Scientist: The target is a DUF6984 family protein from Campylobacter: MRKIRPITTDELRLLNQILKNVYQLRKDRFFYVYEVVTLNDGGMGSFCFYYNNGVDPGKLEDKVYAIGEIEFFDIDNVGCLATLYAYNDNRVAELDIWKYDFSQLKQIPKYF

The starting nanobody, numbered sequentially along its chain, is: EVQLVESGGGLVQAGGSLRLSCVASGISVRYAALAWYRQPPGNERDWVATIYGDIIGYADSVKGRFTVSRDNAKNTLYLQMNSLEPEDTATYYCWDRGNHIWGQGTLVTVSS

This is the structural model for those sequences.
Amino acid sequence: MRKIRPITTDELRLLNQILKNVYQLRKDRFFYVYEVVTLNDGGMGSFCFYYNNGVDPGKLEDKVYAIGEIEFFDIDNVGCLATLYAYNDNRVAELDIWKYDFSQLKQIPKYF
Amino acid sequence: EVQLVESGGGLVQAGGSLRLSCVASGISVRYAALAWYRQPPGNERDWVATIYGDIIGYADSVKGRFTVSRDNAKNTLYLQMNSLEPEDTATYYCWDRGNHIWGQGTLVTVSS
Repeated sequence: MRKIRPITTDELRLLNQILKNVYQLRKDRFFYVYEVVTLNDGGMGSFCFYYNNGVDPGKLEDKVYAIGEIEFFDIDNVGCLATLYAYNDNRVAELDIWKYDFSQLKQIPKYF
Repeated sequence: EVQLVESGGGLVQAGGSLRLSCVASGISVRYAALAWYRQPPGNERDWVATIYGDIIGYADSVKGRFTVSRDNAKNTLYLQMNSLEPEDTATYYCWDRGNHIWGQGTLVTVSS
């Protein structure tokens, strides 16, 4: 079973950097919570937001839309793409991290 | 509109082989970042493998036993599964990373 946990400081920094870029381009407001669930993506660091409504996050039938992204380098110099997804009601749904060689994410950068 | 349709699942004995197919429409398997995930009964969806261009990644649990390939002319992604174990029993899903679209899944049951 997936374990609900607090978002980490590193994850929150990444989220906020993406949202900063989003708000430069969009007028919409997006909402999120501090409880998350790690996705089993091979250790690339993706996670979903848990809204405490009894609904399992990341269900197939939930439509989500990419709202913003940022590229960064892991400490092993492999490129990564982080993409933020939201539901139609502007609740943030998922932060997806794609490390381009599909290896495990070692560290979210301290600076963007 | 992007659509992914998996097929080729079935019942197989341990040690056996099976090839899954994922037929895509609305995207090109040549250029898309596509993945296989699986969901064992009563468990969470786990990453199996991803292909993007010349880069292919595998989960440690399947490395050496499973092979991802694609046929660009048929616009189809394949998962060749060899040396199957009962722990490989799951519904297998194809996923398009770029559009965040899942297929309907195909069930693989591995009996002892």

The structures and binding effects we discuss all come from computation rather than measurement.

What does G57P do in the binder's CDR2?

Colleague: Computed binding goes up sharply. Glycine only grazes the target's F102, whereas the proline ring rests against it, plausibly adding nonpolar contact. Binder D46 also packs against target N40, though binder A33 loses touch with target W98. This becomes the parent sequence.

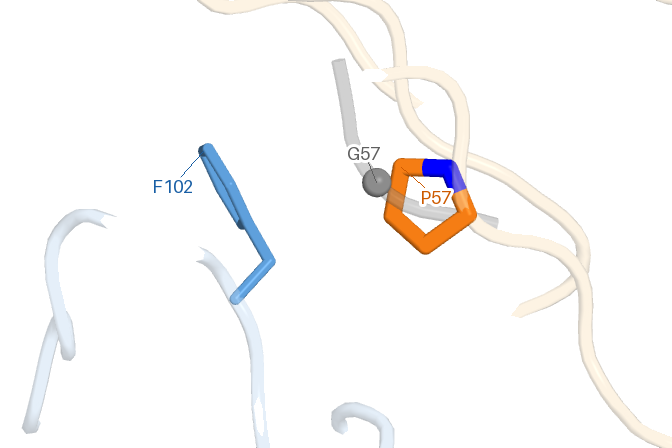
G57P beside target F102, with the old side chain in gray, the new one in orange and target residues in blue. Here and below, any dashes link polar atoms that lie close in one sampled model; the text goes by what most predictions agree on, which may be fewer bonds.

Scientist: What about R30S+A33Y, both in CDR1?

Colleague: The pair is predicted to stabilize the complex and is carried forward. Position 30 makes no lasting contact with either side chain. Y33 reaches the target's W98 and F102, which alanine does not, and binder R97 gains hydrogen bonds to target T83 and Y85. Aromatic packing is a likely explanation, but the two substitutions aren't separated.

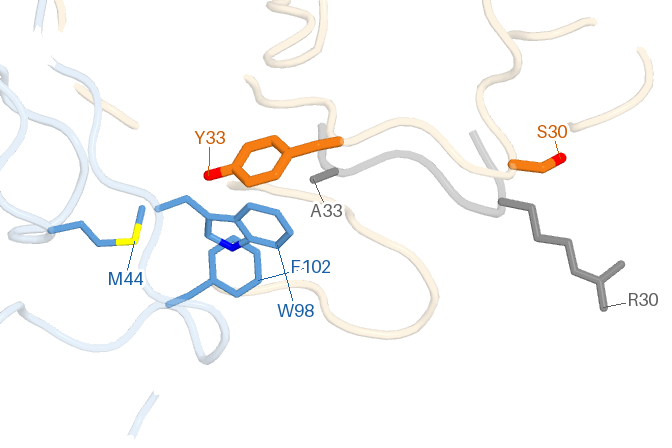
R30S+A33Y with target M44, W98 and F102.

Scientist: And R97T in CDR3?

Colleague: The predicted effect is strongly negative, so the parent sequence stays. Besides those hydrogen bonds, R97 forms a salt bridge with target D96 and lies against target W98. Threonine has neither the reach nor the charge, which may be why no reliable binding arrangement emerges.

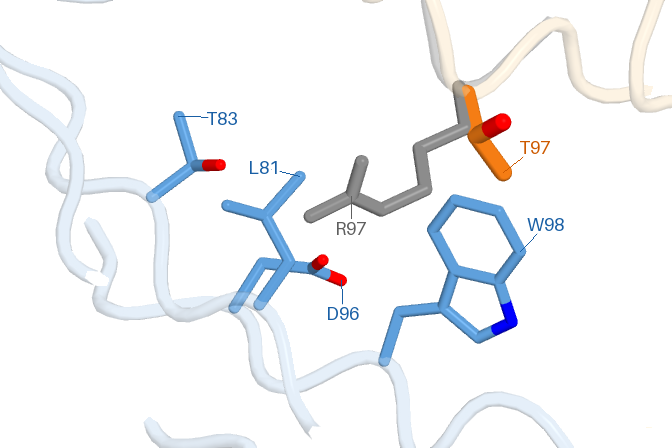
R97T laid onto the parent's pose, with target L81, T83, D96 and W98.

Scientist: How does R97F compare?

Colleague: Computed binding drops steeply, the placement is again uncertain, and the design is set aside. Phenylalanine could in principle stack on the target's W98, but it cannot pair with D96 or hydrogen-bond to T83. Bulk alone seems no replacement for arginine.

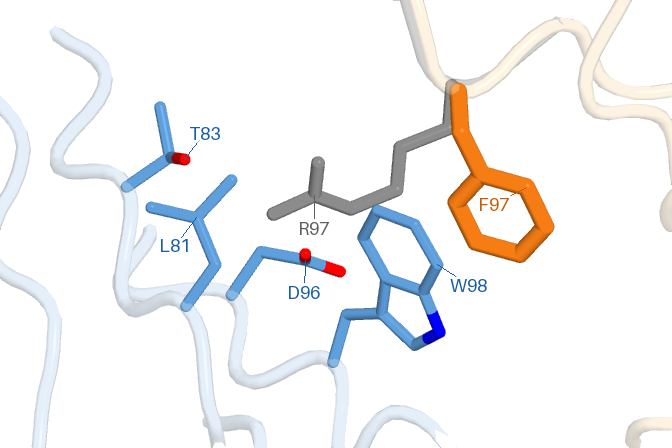
R97F laid onto the parent's pose, with target L81, T83, D96 and W98.

Scientist: What happens with Y31E+Y52E, in CDR1 and CDR2?

Colleague: They are predicted to destabilize the complex, so neither is kept. Position 31 has no stable contact before or after. Y52 packs against target W98, and E52 touches both W98 and F102. A carboxylate may suit that aromatic surface poorly, though Y31E could also contribute.

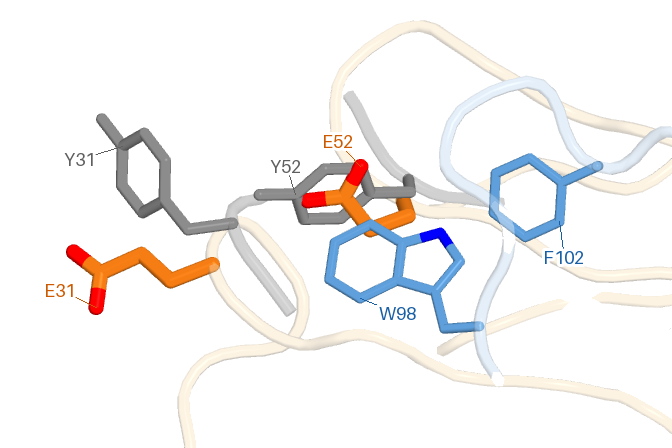
Y31E+Y52E with target W98 and F102.

Scientist: What about R97N+H100W in CDR3?

Colleague: Computed binding falls a long way, and the parent sequence stands. Binder H100 sits against target V64, Y85 and E94, hydrogen-bonding to E94. Tryptophan might crowd that spot, but the variant has no dependable pose to inspect, and losing R97's salt bridge could explain the result alone.

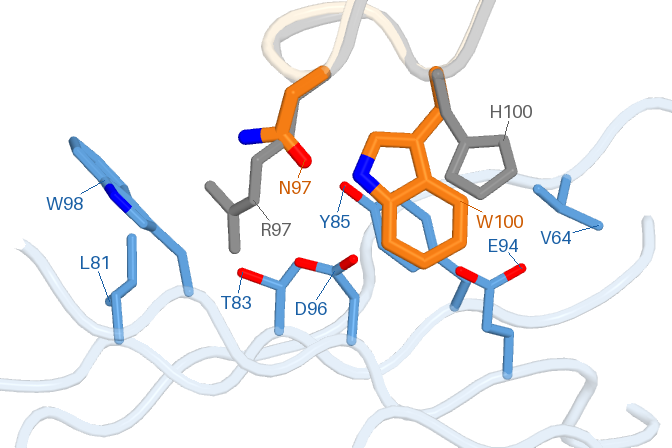
R97N+H100W laid onto the parent's pose, with target V64, L81, T83, Y85, E94, D96 and W98.

Scientist: And Y33N+I101T, in CDR1 and CDR3?

Colleague: The predicted effect is roughly neutral, and the parent sequence is retained. N33 keeps contact with target F102 but gives up W98, while T101 loses isoleucine's faint touch on target K63. Binder R97's hydrogen bonds to target T83 and Y85 also disappear. Apparently neither those bonds nor a ring at 33 is indispensable.

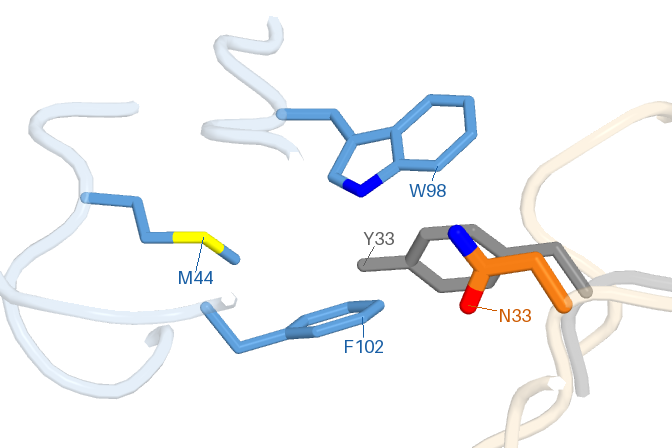
Y33N with target M44, W98 and F102.

Scientist: What does N99Q do in CDR3?

Colleague: Computed binding is essentially unchanged, so it isn't adopted here. Asparagine has no persistent contact, and the longer glutamine merely brushes target V64. Binder E44 also stops packing against target M1.

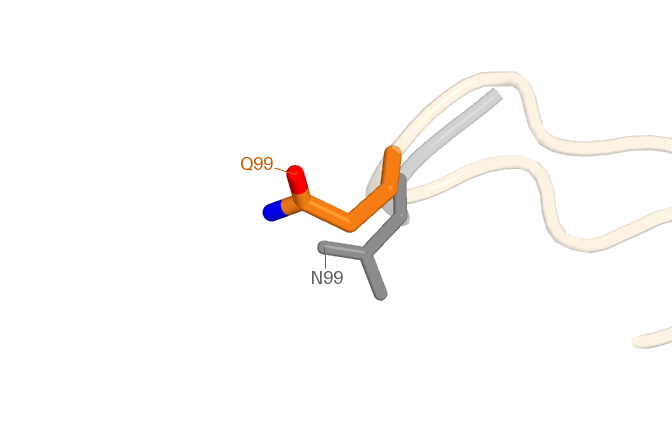
N99Q, with no target residue near enough to draw.

Scientist: How about Y33F+I55N, in CDR1 and CDR2?

Colleague: The predicted effect is negative and large, and both are dropped. F33 still packs against target W98 and F102, and N55 touches F102 as isoleucine does, so the contacts don't explain it. A polar amide may be a poorer partner for that ring, but the missing hydroxyl at 33 could matter too.

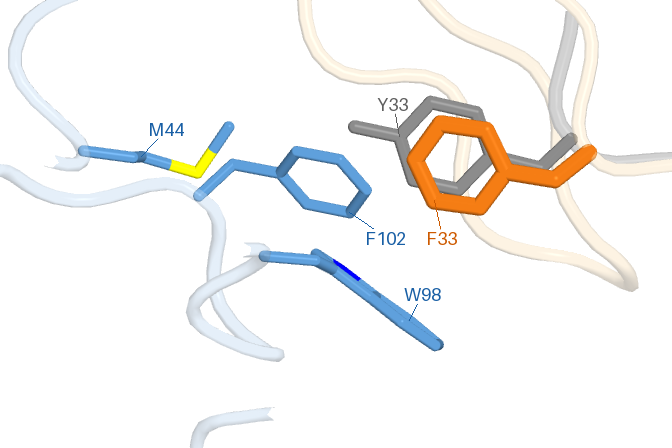
Y33F with target M44, W98 and F102.

Scientist: And Y33L+T50L, in the same two loops?

Colleague: This design is predicted to destabilize the complex severely and is discarded. In the parent sequence, Y33 meets target W98 and F102, and T50 also meets F102. Two branched leucines might fit badly around that ring, but without a trustworthy pose neither can be singled out.

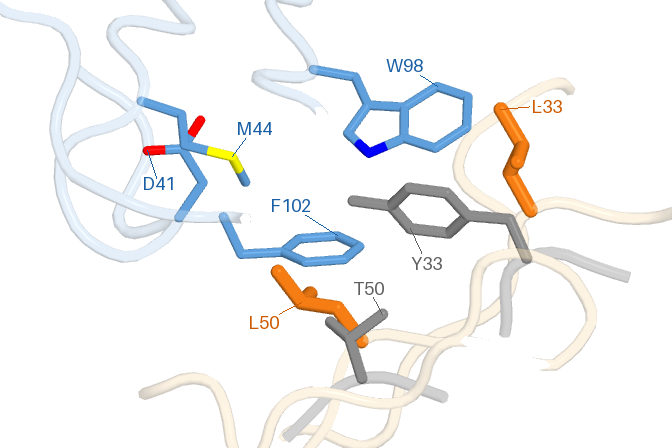
Y33L+T50L with target D41, M44, W98 and F102.

Scientist: What comes of R97M+H100Y in CDR3?

Colleague: Computed binding goes far down, with no convincing placement, so the parent sequence holds. Methionine is long and flexible like arginine, but has no charge to offer target D96. Tyrosine may also disturb histidine's hydrogen bond to target E94, though its own effect can't be separated.

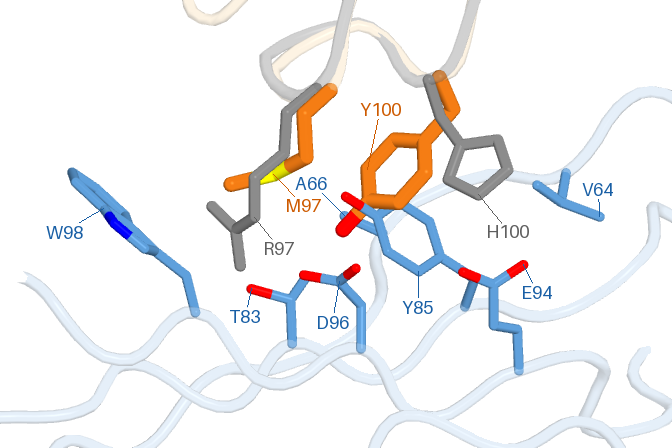
R97M+H100Y laid onto the parent's pose, with target V64, A66, T83, Y85, E94, D96 and W98.

Scientist: What about P57G+N99Q, which restores the CDR2 glycine?

Colleague: Computed binding goes up, and this becomes the parent sequence. Q99 now makes a backbone hydrogen bond with target K63, and binder I101 packs against that lysine. G57 only grazes target F102, and binder Y33 leaves that ring, but binder W47 gains contact with it. Binder E44 loses its packing on target M1 and its hydrogen bond to the target's R2 backbone.

Since N99Q alone is neutral and proline helps the starting design, these effects seem to depend on the surrounding sequence. Glycine may let the binder settle differently.

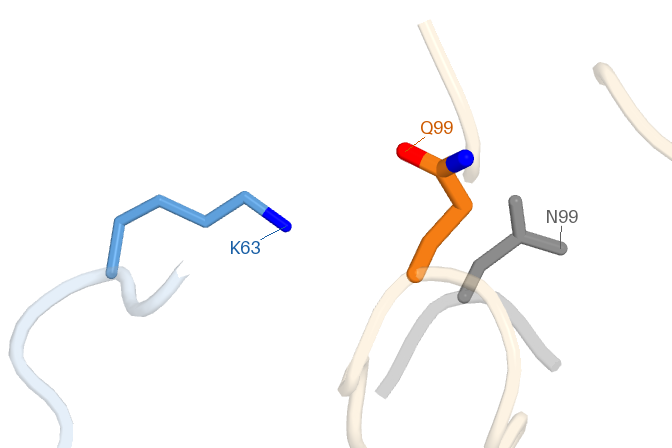
N99Q with target K63.

Scientist: And Y52K+Q99I, in CDR2 and CDR3?

Colleague: The predicted effect is heavily negative, so neither is carried forward. K52 still touches target W98, but I99 loses the bond to target K63 and only skims V64. The binder shifts, breaking its W47's backbone bond with target N40 and its R97's bonds to target L81 and T83.

New contacts form, from binder Y37, W47 and R97 to target N40, G42 and D41 respectively, but apparently don't compensate. Either substitution could drive the shift.

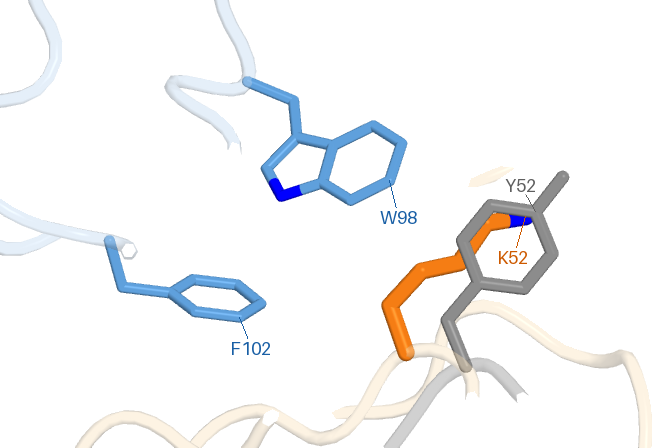
Y52K with target W98 and F102.

Scientist: How does I55T+R97P fare, in the same loops?

Colleague: It is predicted to destabilize the complex greatly, leaves the pose unresolved, and is not kept. In this parent sequence, I55 contacts target W98 and F102, while R97 pairs with target D96 and hydrogen-bonds to L81, T83, Y85 and D96. Threonine offers less nonpolar surface, and proline removes both the charge and the backbone NH.

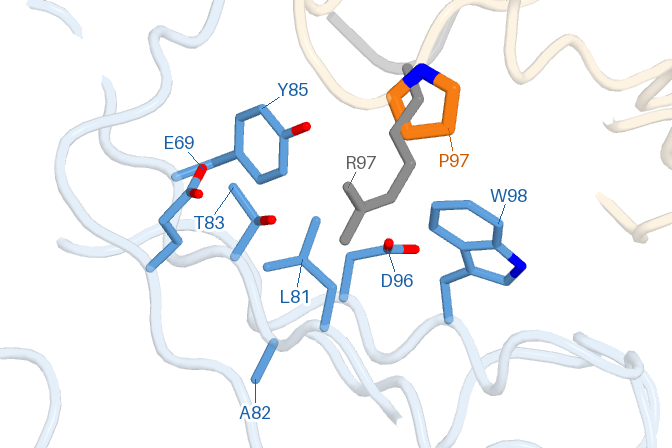
R97P laid onto the parent's pose, with target E69, L81, A82, T83, Y85, D96 and W98.

Scientist: What does G98A do in CDR3?

Colleague: Computed binding stays about level, and the parent sequence keeps its glycine. That residue has no regular contact, and alanine's methyl only just reaches target A66 and Y85. There seems to be room for it, but little to gain.

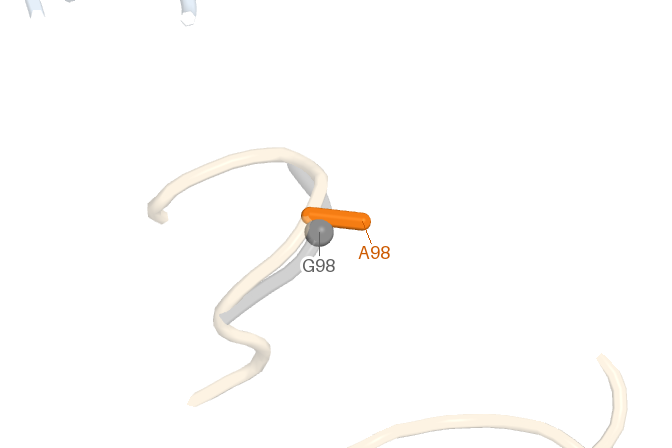
G98A, with no target residue near enough to draw.

Scientist: And I55Y in CDR2?

Colleague: The predicted effect is positive, and the substitution is kept. Tyrosine preserves isoleucine's contacts with target W98 and F102 and adds target Y100, while binder W47 gains packing on target G42. The broader ring probably covers more of this aromatic patch.

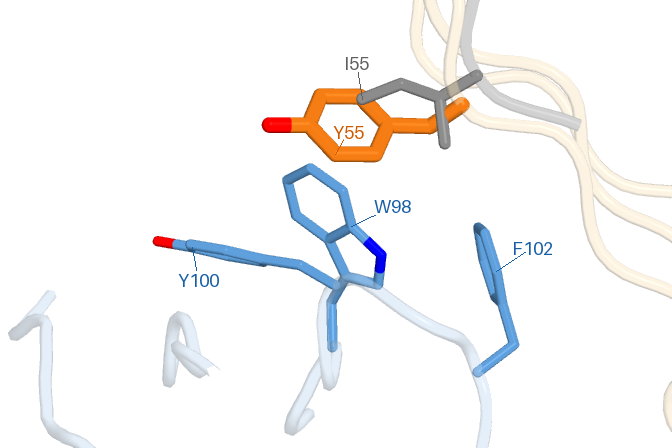
I55Y with target W98, Y100 and F102.

Scientist: Which design comes out best overall?

Colleague: That one, which carries R30S+A33Y+I55Y+N99Q relative to the start. Its computed binding is much stronger, and its interface is predicted with confidence.

Its sequence is: EVQLVESGGGLVQAGGSLRLSCVASGISVSYAYLAWYRQPPGNERDWVATIYGDYIGYADSVKGRFTVSRDNAKNTLYLQMNSLEPEDTATYYCWDRGQHIWGQGTLVTVSS

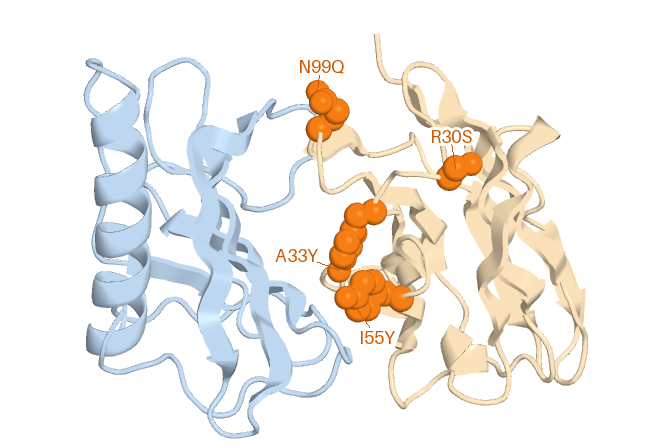
The final complex, with the target in pale blue, the binder in pale orange and side chains that differ from the start as orange spheres.

Scientist: So what does this target want from a binder?

Colleague: The predictions most clearly favor arginine at binder position 97, bringing a long, positively charged side chain to target D96. Every design replacing it fares far worse, including two that change nothing else.

They also favor aromatic cover for the target's W98, Y100 and F102, supplied by binder Y33, Y52 and Y55, with the smaller T50 beside F102. The evidence is cleanest for Y55, while position 33 can accept asparagine. Designs with a charge at 52, a small polar residue at 55 or leucines at 33 and 50 do worse, though each involves paired substitutions. The preference between glycine and proline at 57 depends on context.

Binder H100 supplies a compact, hydrogen-bonding ring beside target E94, and larger rings are only seen alongside the loss of R97. The framework contributes too, with binder D46 and W47 bonding to target N40, E44 resting on target R2, R45 bonding to target G58, and W102 covering target L60. Those framework positions are never varied, so the predictions favor leaving them in place, keeping R97, and extending aromatic contact from position 55.